# A nanobody against a ketosteroid isomerase-like protein

The starting design is a 124-residue nanobody directed at a ketosteroid isomerase-like protein from Nonomuraea fuscirosea.

Target sequence: MSDDEVRHLFQTVDTFDPDAFAKLLAEDVTMVFGNAEPMVGREAVADGLRAFYATIGGLRHRIVRHWRVGADSIAETEVTYRRLDGKDVSAAAVTIWRTRDDGLISDYRIFIDLAPLYATT

Starting design: QVQLVESGGGLVQAGGSLTLSCVASGRTDNIYFYGWFRQAPGKEREFVAAILVETGITNYADSVKGRFTISRDDAKNTVYLQMNSLKPEETAVYYCAAIRPYYIGLSGGLSVYWGQGTQVTVSS

The two are predicted to dock like this:
């Protein structure tokens, strides 16, 4: 059951559809992507992801392992980005999210180093 | 900090053409990406066109391919969207976006900047 929830989350992210992902979020969600300024609210998250997704051709996650601690879920993944120049770039990531009793995500944090994605050579 | 100011919006008849401009100012060194997005009333903001600064590679939404062209004048820090054969359903506020990478120590991230938008109205 918790394996199915984690799988569903990353399958939704891997659809490359910010609006599909936003449906999993609370209206007042906070999302932090790497060291970027927090995005607050479902619309701000969708708009931020829409901008980021315009810079790449797609993404997919491989779930390495995951944990649950109270309302917090933690997943270690390998994310592969398709760059617009046709190259694939992989990075290790940790995602931590908090789920409310109604099942919606209220806090979503991605710990990742995005530097390899922007390498020019 | 990057500021983006769009201009060139207005009223145009279906089948007509319009050129949007976006002037970037502030920390414009090392901008990775410029893009155009649009938002029709009651709808979500949607991607229109993008250009990667270093390579000049462009990307377009399927709905605008062949009709819209994104381009850049580096000397003027200006990004353009040439829109041809406009359709009434393309009535929207058009937003410019810029993405600037940053680094904290060895770790990298992104800052996304938005303009305030310019209205395009396509009459039938």
């Amino acid at each position: 059951m918790s394996d199915d929830e984690v799988r569903h989350l990353f399958q939704t992210v891997d659809t490359f559809d910010p609006d599909a992902f936003a449906k999993l979020l609370a209206e007042d969600v906070t999302m932090v992507f790497g060291n970027a300024e927090p995005m607050v609210g479902r619309e701000a998250v969708a708009d931020g992801l829409r901008a980021f997704y315009a810079t790449i051709g797609g993404l997919r996650h491989r779930i390495v392992r995951h944990w649950r601690v109270g309302a917090d879920s933690i997943a270690e993944t390998e994310v592969t980005y398709r760059r617009l120049d046709g190259k694939d770039v992989s990075a290790a990531a940790v995602t931590i999210w908090r789920t409310r009793d109604d099942g919606l995500i209220s806090d979503y944090r991605i710990f990742i180093d995005l530097a390899p994605l922007y390498a020019t050579t | 900090q990057v500021q983006l100011v769009e201009s060139g919006g207005g009223l145009v008849q279906a089948g007509g053409s319009l050129t949007l401009s976006c002037v970037a100012s502030g920390r414009t060194d090392n901008i990775y990406f410029y893009g155009w997005f649009r938002q029709a009333p009651g709808k979500e903001r949607e991607f229109v066109a993008a250009i990667l600064v270093e390579t000049g590679i462009t990307n377009y939404a399927d709905s605008v391919k062949g009709r819209f062209t994104i381009s850049r004048d580096d000397a003027k820090n200006t990004v353009y969207l040439q829109m041809n054969s406009l359709k009434p359903e393309e009535t929207a506020v058009y937003y410019c976006a810029a993405i600037r990478p940053y680094y904290i120590g060895l770790s990298g991230g992104l800052s996304v900047y938005w303009g305030q938008g310019t209205q395009v109205t396509v009459s039938s």

All structures and outcomes here are computed, and none has been tested experimentally. Numbering runs sequentially along each chain, without an antibody scheme, and residues belong to the binder unless marked as the target's.

The nanobody lays framework residues F37, R45, F47 and W114 against the target helix spanning D47 to T55, joined by F33 of CDR1 and I99 and V112 of CDR3. Y32 bridges target T55 and Y118, while CDR2 reaches target L84 and D85. Within CDR3, L110 rests against target F52, L114 and Y118, and Y102 and G108 hydrogen-bond to the target.

Each variant is built on, and compared with, the parent sequence, meaning the best design so far.

## A50Q, I57N and G109I

Together, A50Q, I57N and G109I are predicted to weaken affinity greatly. In the parent sequence, I57 lies against target D85, G109 grazes target L114 and Y118, and A50 has no stable contact. The variant cannot be placed confidently, so crowding by the larger side chains is only a guess.

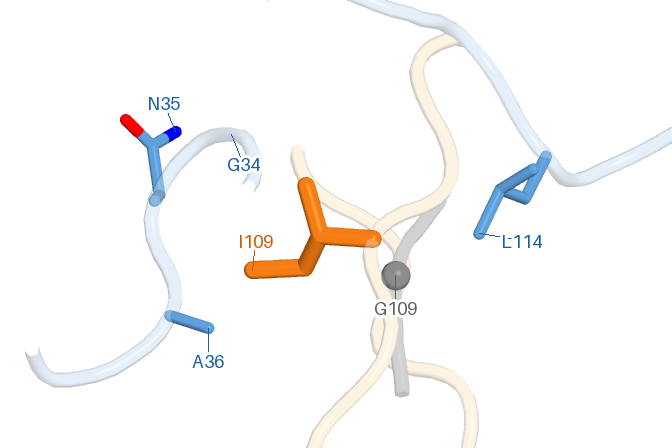
G109I near target N35 and L114, with the old residue in gray, the new one in orange and the target's residues in blue. Each close-up shows one of several predicted models, with close polar atoms joined by dashes; some don't hold up in repeat predictions, and the text doesn't count them.

## A50F, E54H and G109Y

With A50F, E54H and G109Y, the modelled complex seems more loosely bound. Two small residues become aromatic, and histidine replaces a glutamate that touches target T120. Again no reliable pose emerges to show which replacement matters, and the starting design stays.

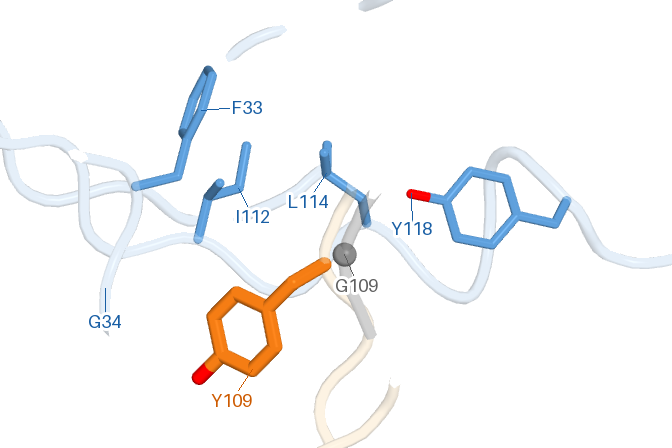
G109Y near target I112, L114 and Y118.

## P101R, Y102F and L106F

For P101R, Y102F and L106F, the prediction flags a possible large affinity gain. R101 keeps proline's contact with target Y118. Lacking a hydroxyl, F102 gives up hydrogen bonds to the backbone of target N35 and A36 but packs against both. Residue 106 remains peripheral.

Target Y118 gains hydrogen bonds from the backbones of F102 and G109, plus packing from Y103. Removing proline may let the loop settle around this tyrosine, though no replacement is tested alone. All three are carried forward.

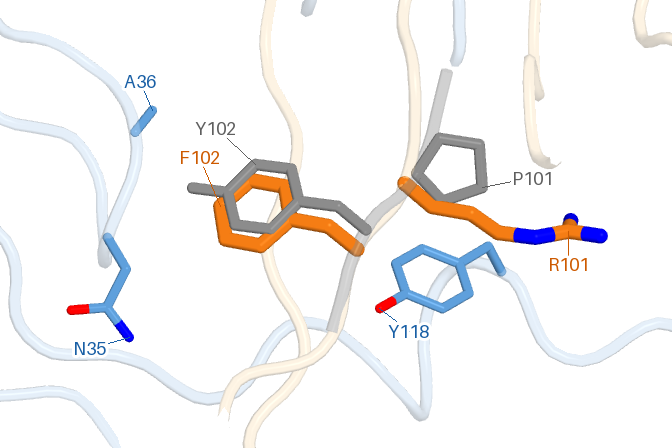
Y102F and P101R with target N35, A36 and Y118.

## I99V and R101V

The pair I99V and R101V lowers predicted affinity. Residue 99 moves from target A51 to T55, while V101 still meets target Y118. That tyrosine loses its contact with Y103 and its hydrogen bond from G109, suggesting that this pair supports the loop less well.

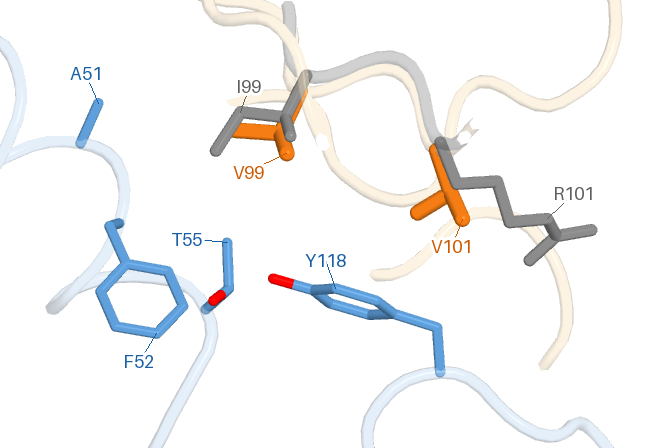
I99V and R101V with target A51, T55 and Y118.

## S107Y and G108K

With S107Y and G108K, the computed complex appears less tightly bound. Y107 packs against target N35, but K108 only brushes it, and the backbone hydrogen bonds from G108 to target D113 and L114 disappear. Contacts with target Y118 thin out too. The loop plausibly fits less closely, and new contacts from N59 do not make up for it.

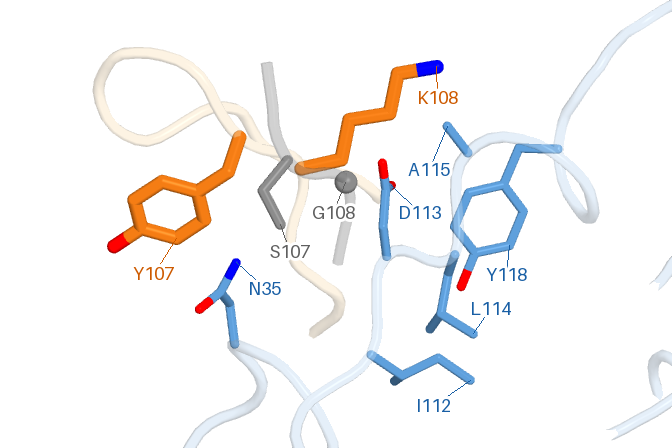
G108K and S107Y with target N35, D113 and L114.

## Y32Q and L52Q

For Y32Q and L52Q, the prediction suggests little change in affinity. The glutamines surrender most of the packing of Y32 on target T55 and Y118 and of L52 on target L84. In possible compensation, F33 picks up target L84 and Y118, and E54 hydrogen-bonds to target T120. Neither replacement is kept.

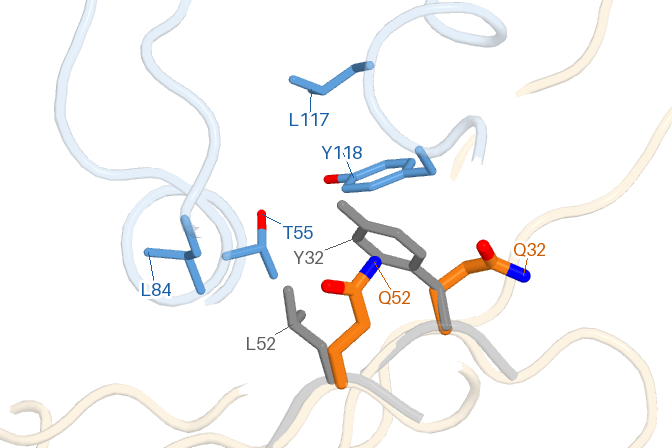
Y32Q and L52Q with target T55, L84 and Y118.

## F33Y and Y103R

Combining F33Y and Y103R is expected to weaken affinity. Y33 touches target A54 and T55 just as phenylalanine does. R103, however, only skims target A115, where tyrosine packs on both target A115 and Y118. Lost aromatic packing is a reasonable explanation, although the added hydroxyl at 33 may also cost something.

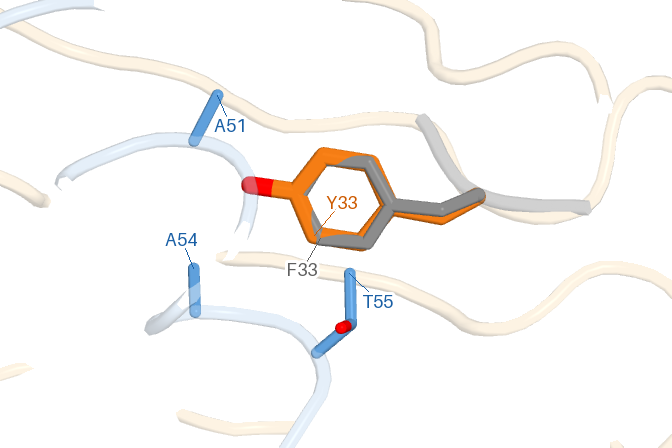
F33Y with target A51, A54 and T55.

## G108P and G109R

With G108P and G109R, the modelled complex seems more tightly bound. Both glycines' backbone hydrogen bonds go, but the proline ring lies against target L114, A115 and Y118, a largely nonpolar patch. R109 hydrogen-bonds to the backbone of target N35 and forms a salt bridge with target E37. Elsewhere, Y32 and N59 gain hydrogen bonds, while F102 and Y103 lose packing. Proline may also stiffen the loop usefully. Both replacements join the parent sequence.

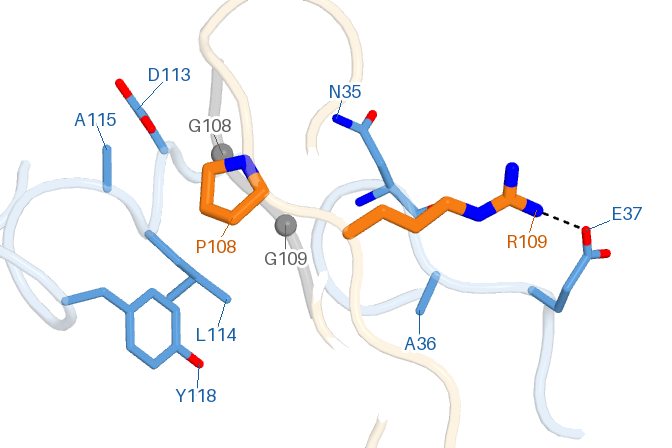
G108P and G109R with target N35, E37, L114, A115 and Y118.

## F33T and N59W

For F33T and N59W, the prediction warns of a possible large affinity loss. In the parent sequence, F33 covers target A54 and T55, while N59 bonds to the backbone of target A54 and touches target L84. Bulky tryptophan may not fit where that small amide does, but without a trustworthy pose the cause stays open.

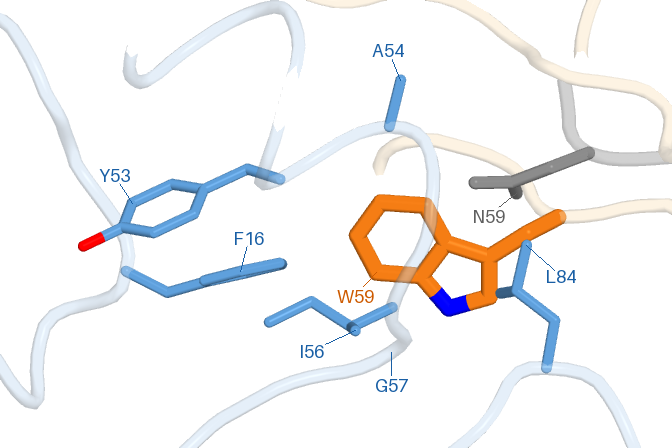
N59W near target Y53, A54 and L84.

## F106D and V112I

The replacements F106D and V112I improve predicted affinity. One carbon larger than valine, I112 reaches target G48 as well as A51, and W114 also gains contact with target A51. Residue 106 hardly meets the target in either form, so aspartate may suit it better than an unused hydrophobic ring. Either could be responsible, and both are kept.

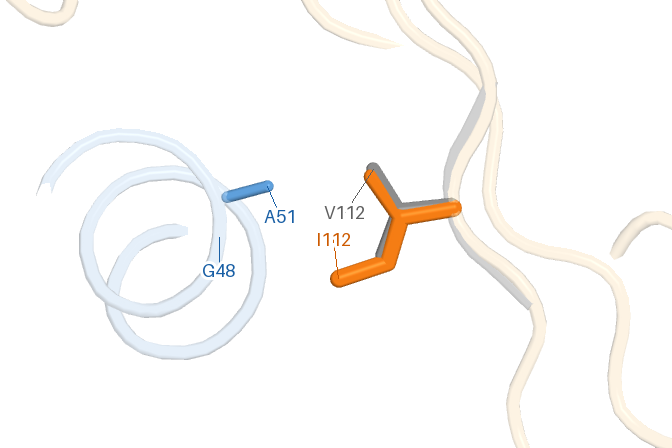
V112I with target G48 and A51.

## I99V and R101V on the updated parent sequence

With I99V and R101V, the computed complex again seems more loosely bound. V99 only grazes the helix where isoleucine packs on target A51. V101 still touches target Y118, but the hydrogen bonds from Y32 to target Y118 and from N59 to target A54 vanish. As before, the effects appear to spread beyond the replaced residues.

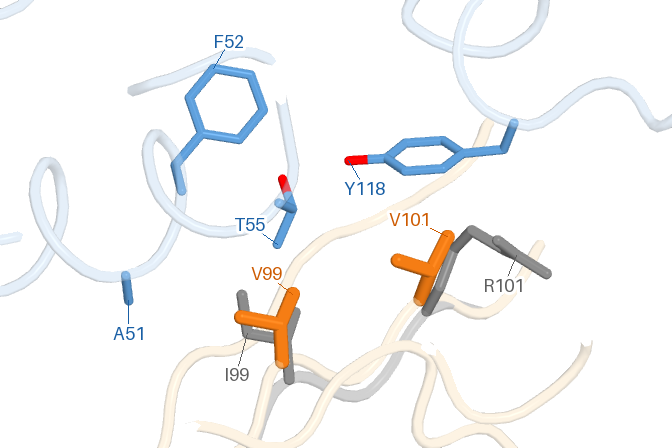
I99V and R101V beside target A51, F52, T55 and Y118.

## I99V, R101V and Y103W

For I99V, R101V and Y103W, the prediction signals a possible affinity loss. The broad W103 ring covers target A115, Y118 and A119, where tyrosine makes only glancing contact. Yet the same Y32 and N59 hydrogen bonds are lost, and the extra packing does not rescue the two valines.

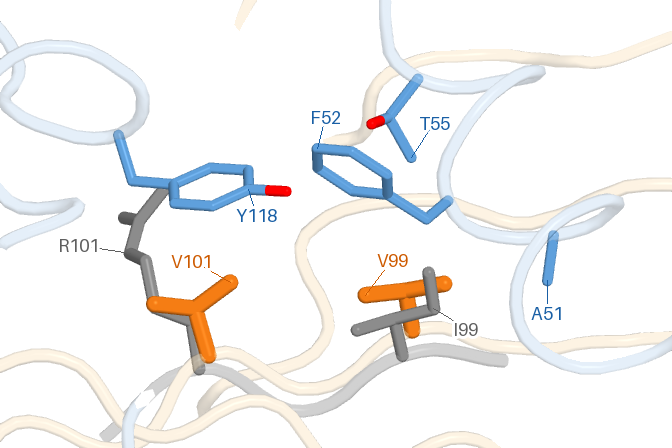
I99V and R101V near target A51, T55 and Y118.

## F33A, I99V and Y103W

Together, F33A, I99V and Y103W are predicted to improve affinity. W103 packs on target A115 and Y118, and V99 holds on to target A51. A33 gives up most of phenylalanine's contact, but A50 now reaches target A54, L52 reaches target T55, and E44 forms a salt bridge with target R50. Removing the ring may let these neighbours approach the helix, although F37 loses some packing.

This variant differs from the previous one both in having A33 and in retaining R101, so the credit cannot be divided. All three replacements are carried forward.

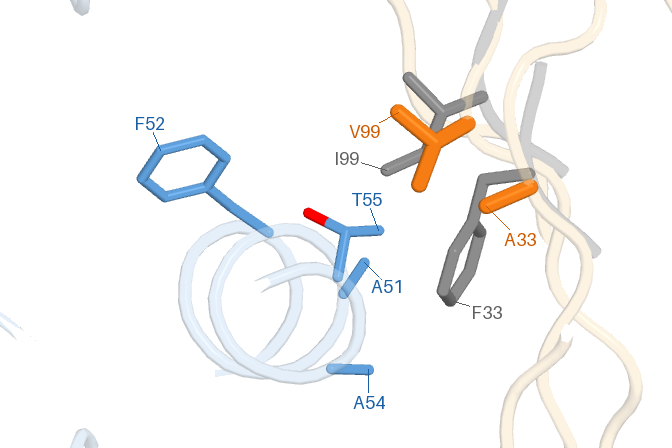
I99V and F33A with target A51, A54 and T55.

## A33Y, W103Y and P108G

With A33Y, W103Y and P108G, the modelled complex seems far more loosely bound. Y33 gains packing and a hydrogen bond at target A51, but the pose shifts and R45 loses its salt bridge to target D47. Neither Y103 nor G108 retains the packing around target A115 and Y118. A bulky residue 33 may displace the binder just as CDR3 loses its hold.

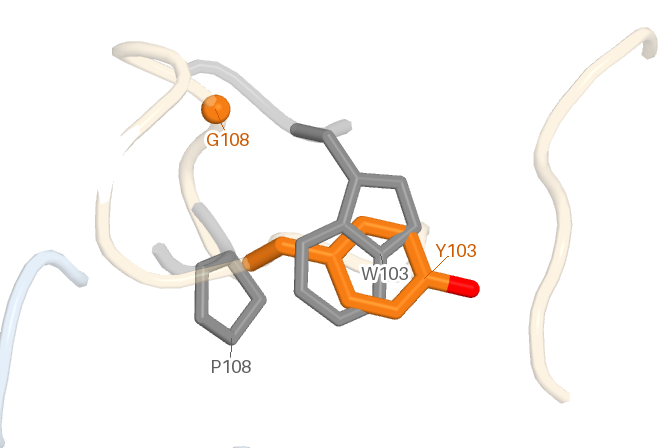
P108G and W103Y, with the old binder laid onto the new pose and no target residue near enough to draw.

## R109G and I112V

For R109G and I112V, the prediction is that affinity may stay about the same. G109 loses the hydrogen bond to target N35, though the P108 backbone gains one there, and V112 still touches target A51. W103 and L110 lose some packing without evident cost. This hints that P108 and D106 matter more than their partners in the earlier gains, although the surrounding sequence has since changed. The parent sequence stands.

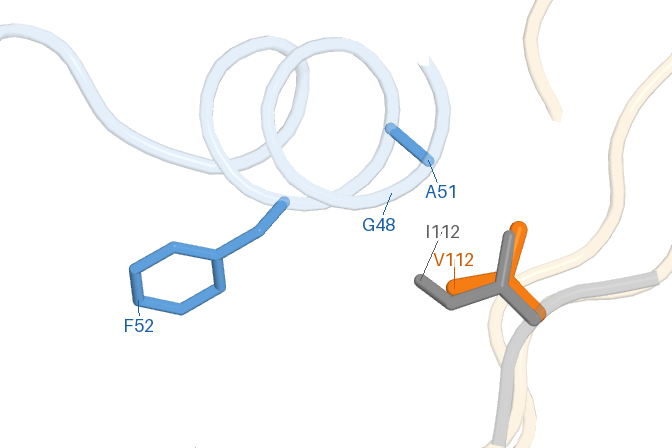
I112V with target G48, A51 and F52.

## Y32F and A50D

The pair Y32F and A50D sharply weakens predicted affinity. In the parent sequence, Y32 packs on target T55 and Y118, and A50 on target A54. Phenylalanine keeps the ring, whereas aspartate brings a charge to a small nonpolar contact. A50D is thus the likelier cause, but there is no dependable pose to confirm it.

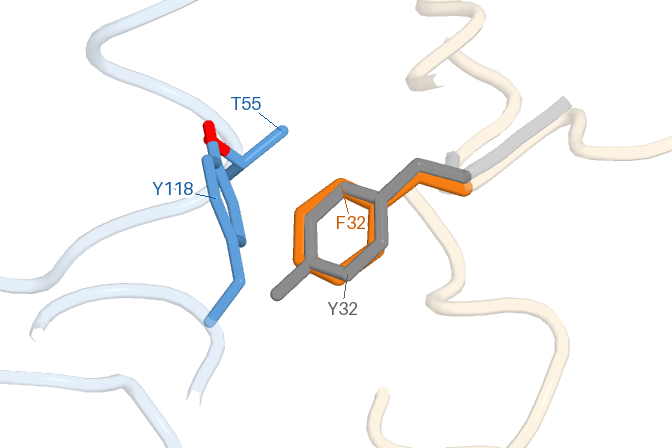
Y32F near target T55 and Y118.

## The resulting design

The best design comes from the F33A, I99V and Y103W variant and is predicted to bind far better than the start. Altogether it carries F33A, I99V, P101R, Y102F, Y103W, L106D, G108P, G109R and V112I.

Final sequence: QVQLVESGGGLVQAGGSLTLSCVASGRTDNIYAYGWFRQAPGKEREFVAAILVETGITNYADSVKGRFTISRDDAKNTVYLQMNSLKPEETAVYYCAAVRRFWIGDSPRLSIYWGQGTQVTVSS

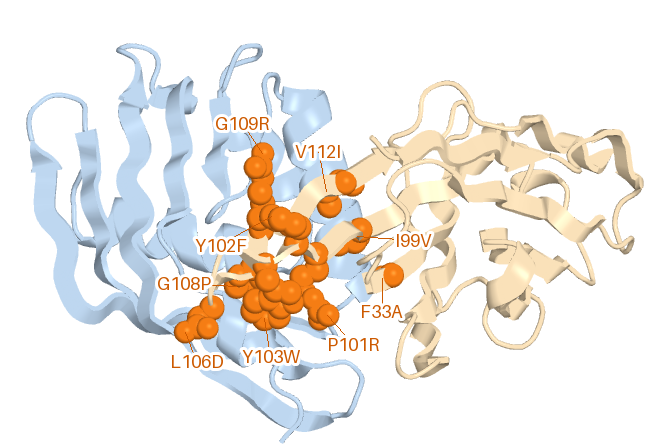
The whole final complex, with the target pale blue, the binder pale orange and side chains that differ from the start as orange spheres.

## What this target wants from a binder

The predictions favor covering two surfaces, though grouped replacements make each positional preference an inference. The patch at target L114, A115 and Y118 suits rings and nonpolar side chains, here W103, P108 and L110, with arginine favored at 101 alongside them.

The helix from target D47 to T55 suits compact aliphatic residues: alanine at 33 and 50, and valine or isoleucine at 99 and 112, flanked by the aromatic F47 and W114. Polar partners complete this surface, with E44 pairing with target R50, R45 with target D47, and N59 with the backbone of target A54. Position 106 accepts aspartate, and 109 either arginine or glycine.

The predictions argue against larger or charged residues at 50, tryptophan at 59, tyrosine at 33, valine at 101, and replacements that pull residue 108 away from target L114.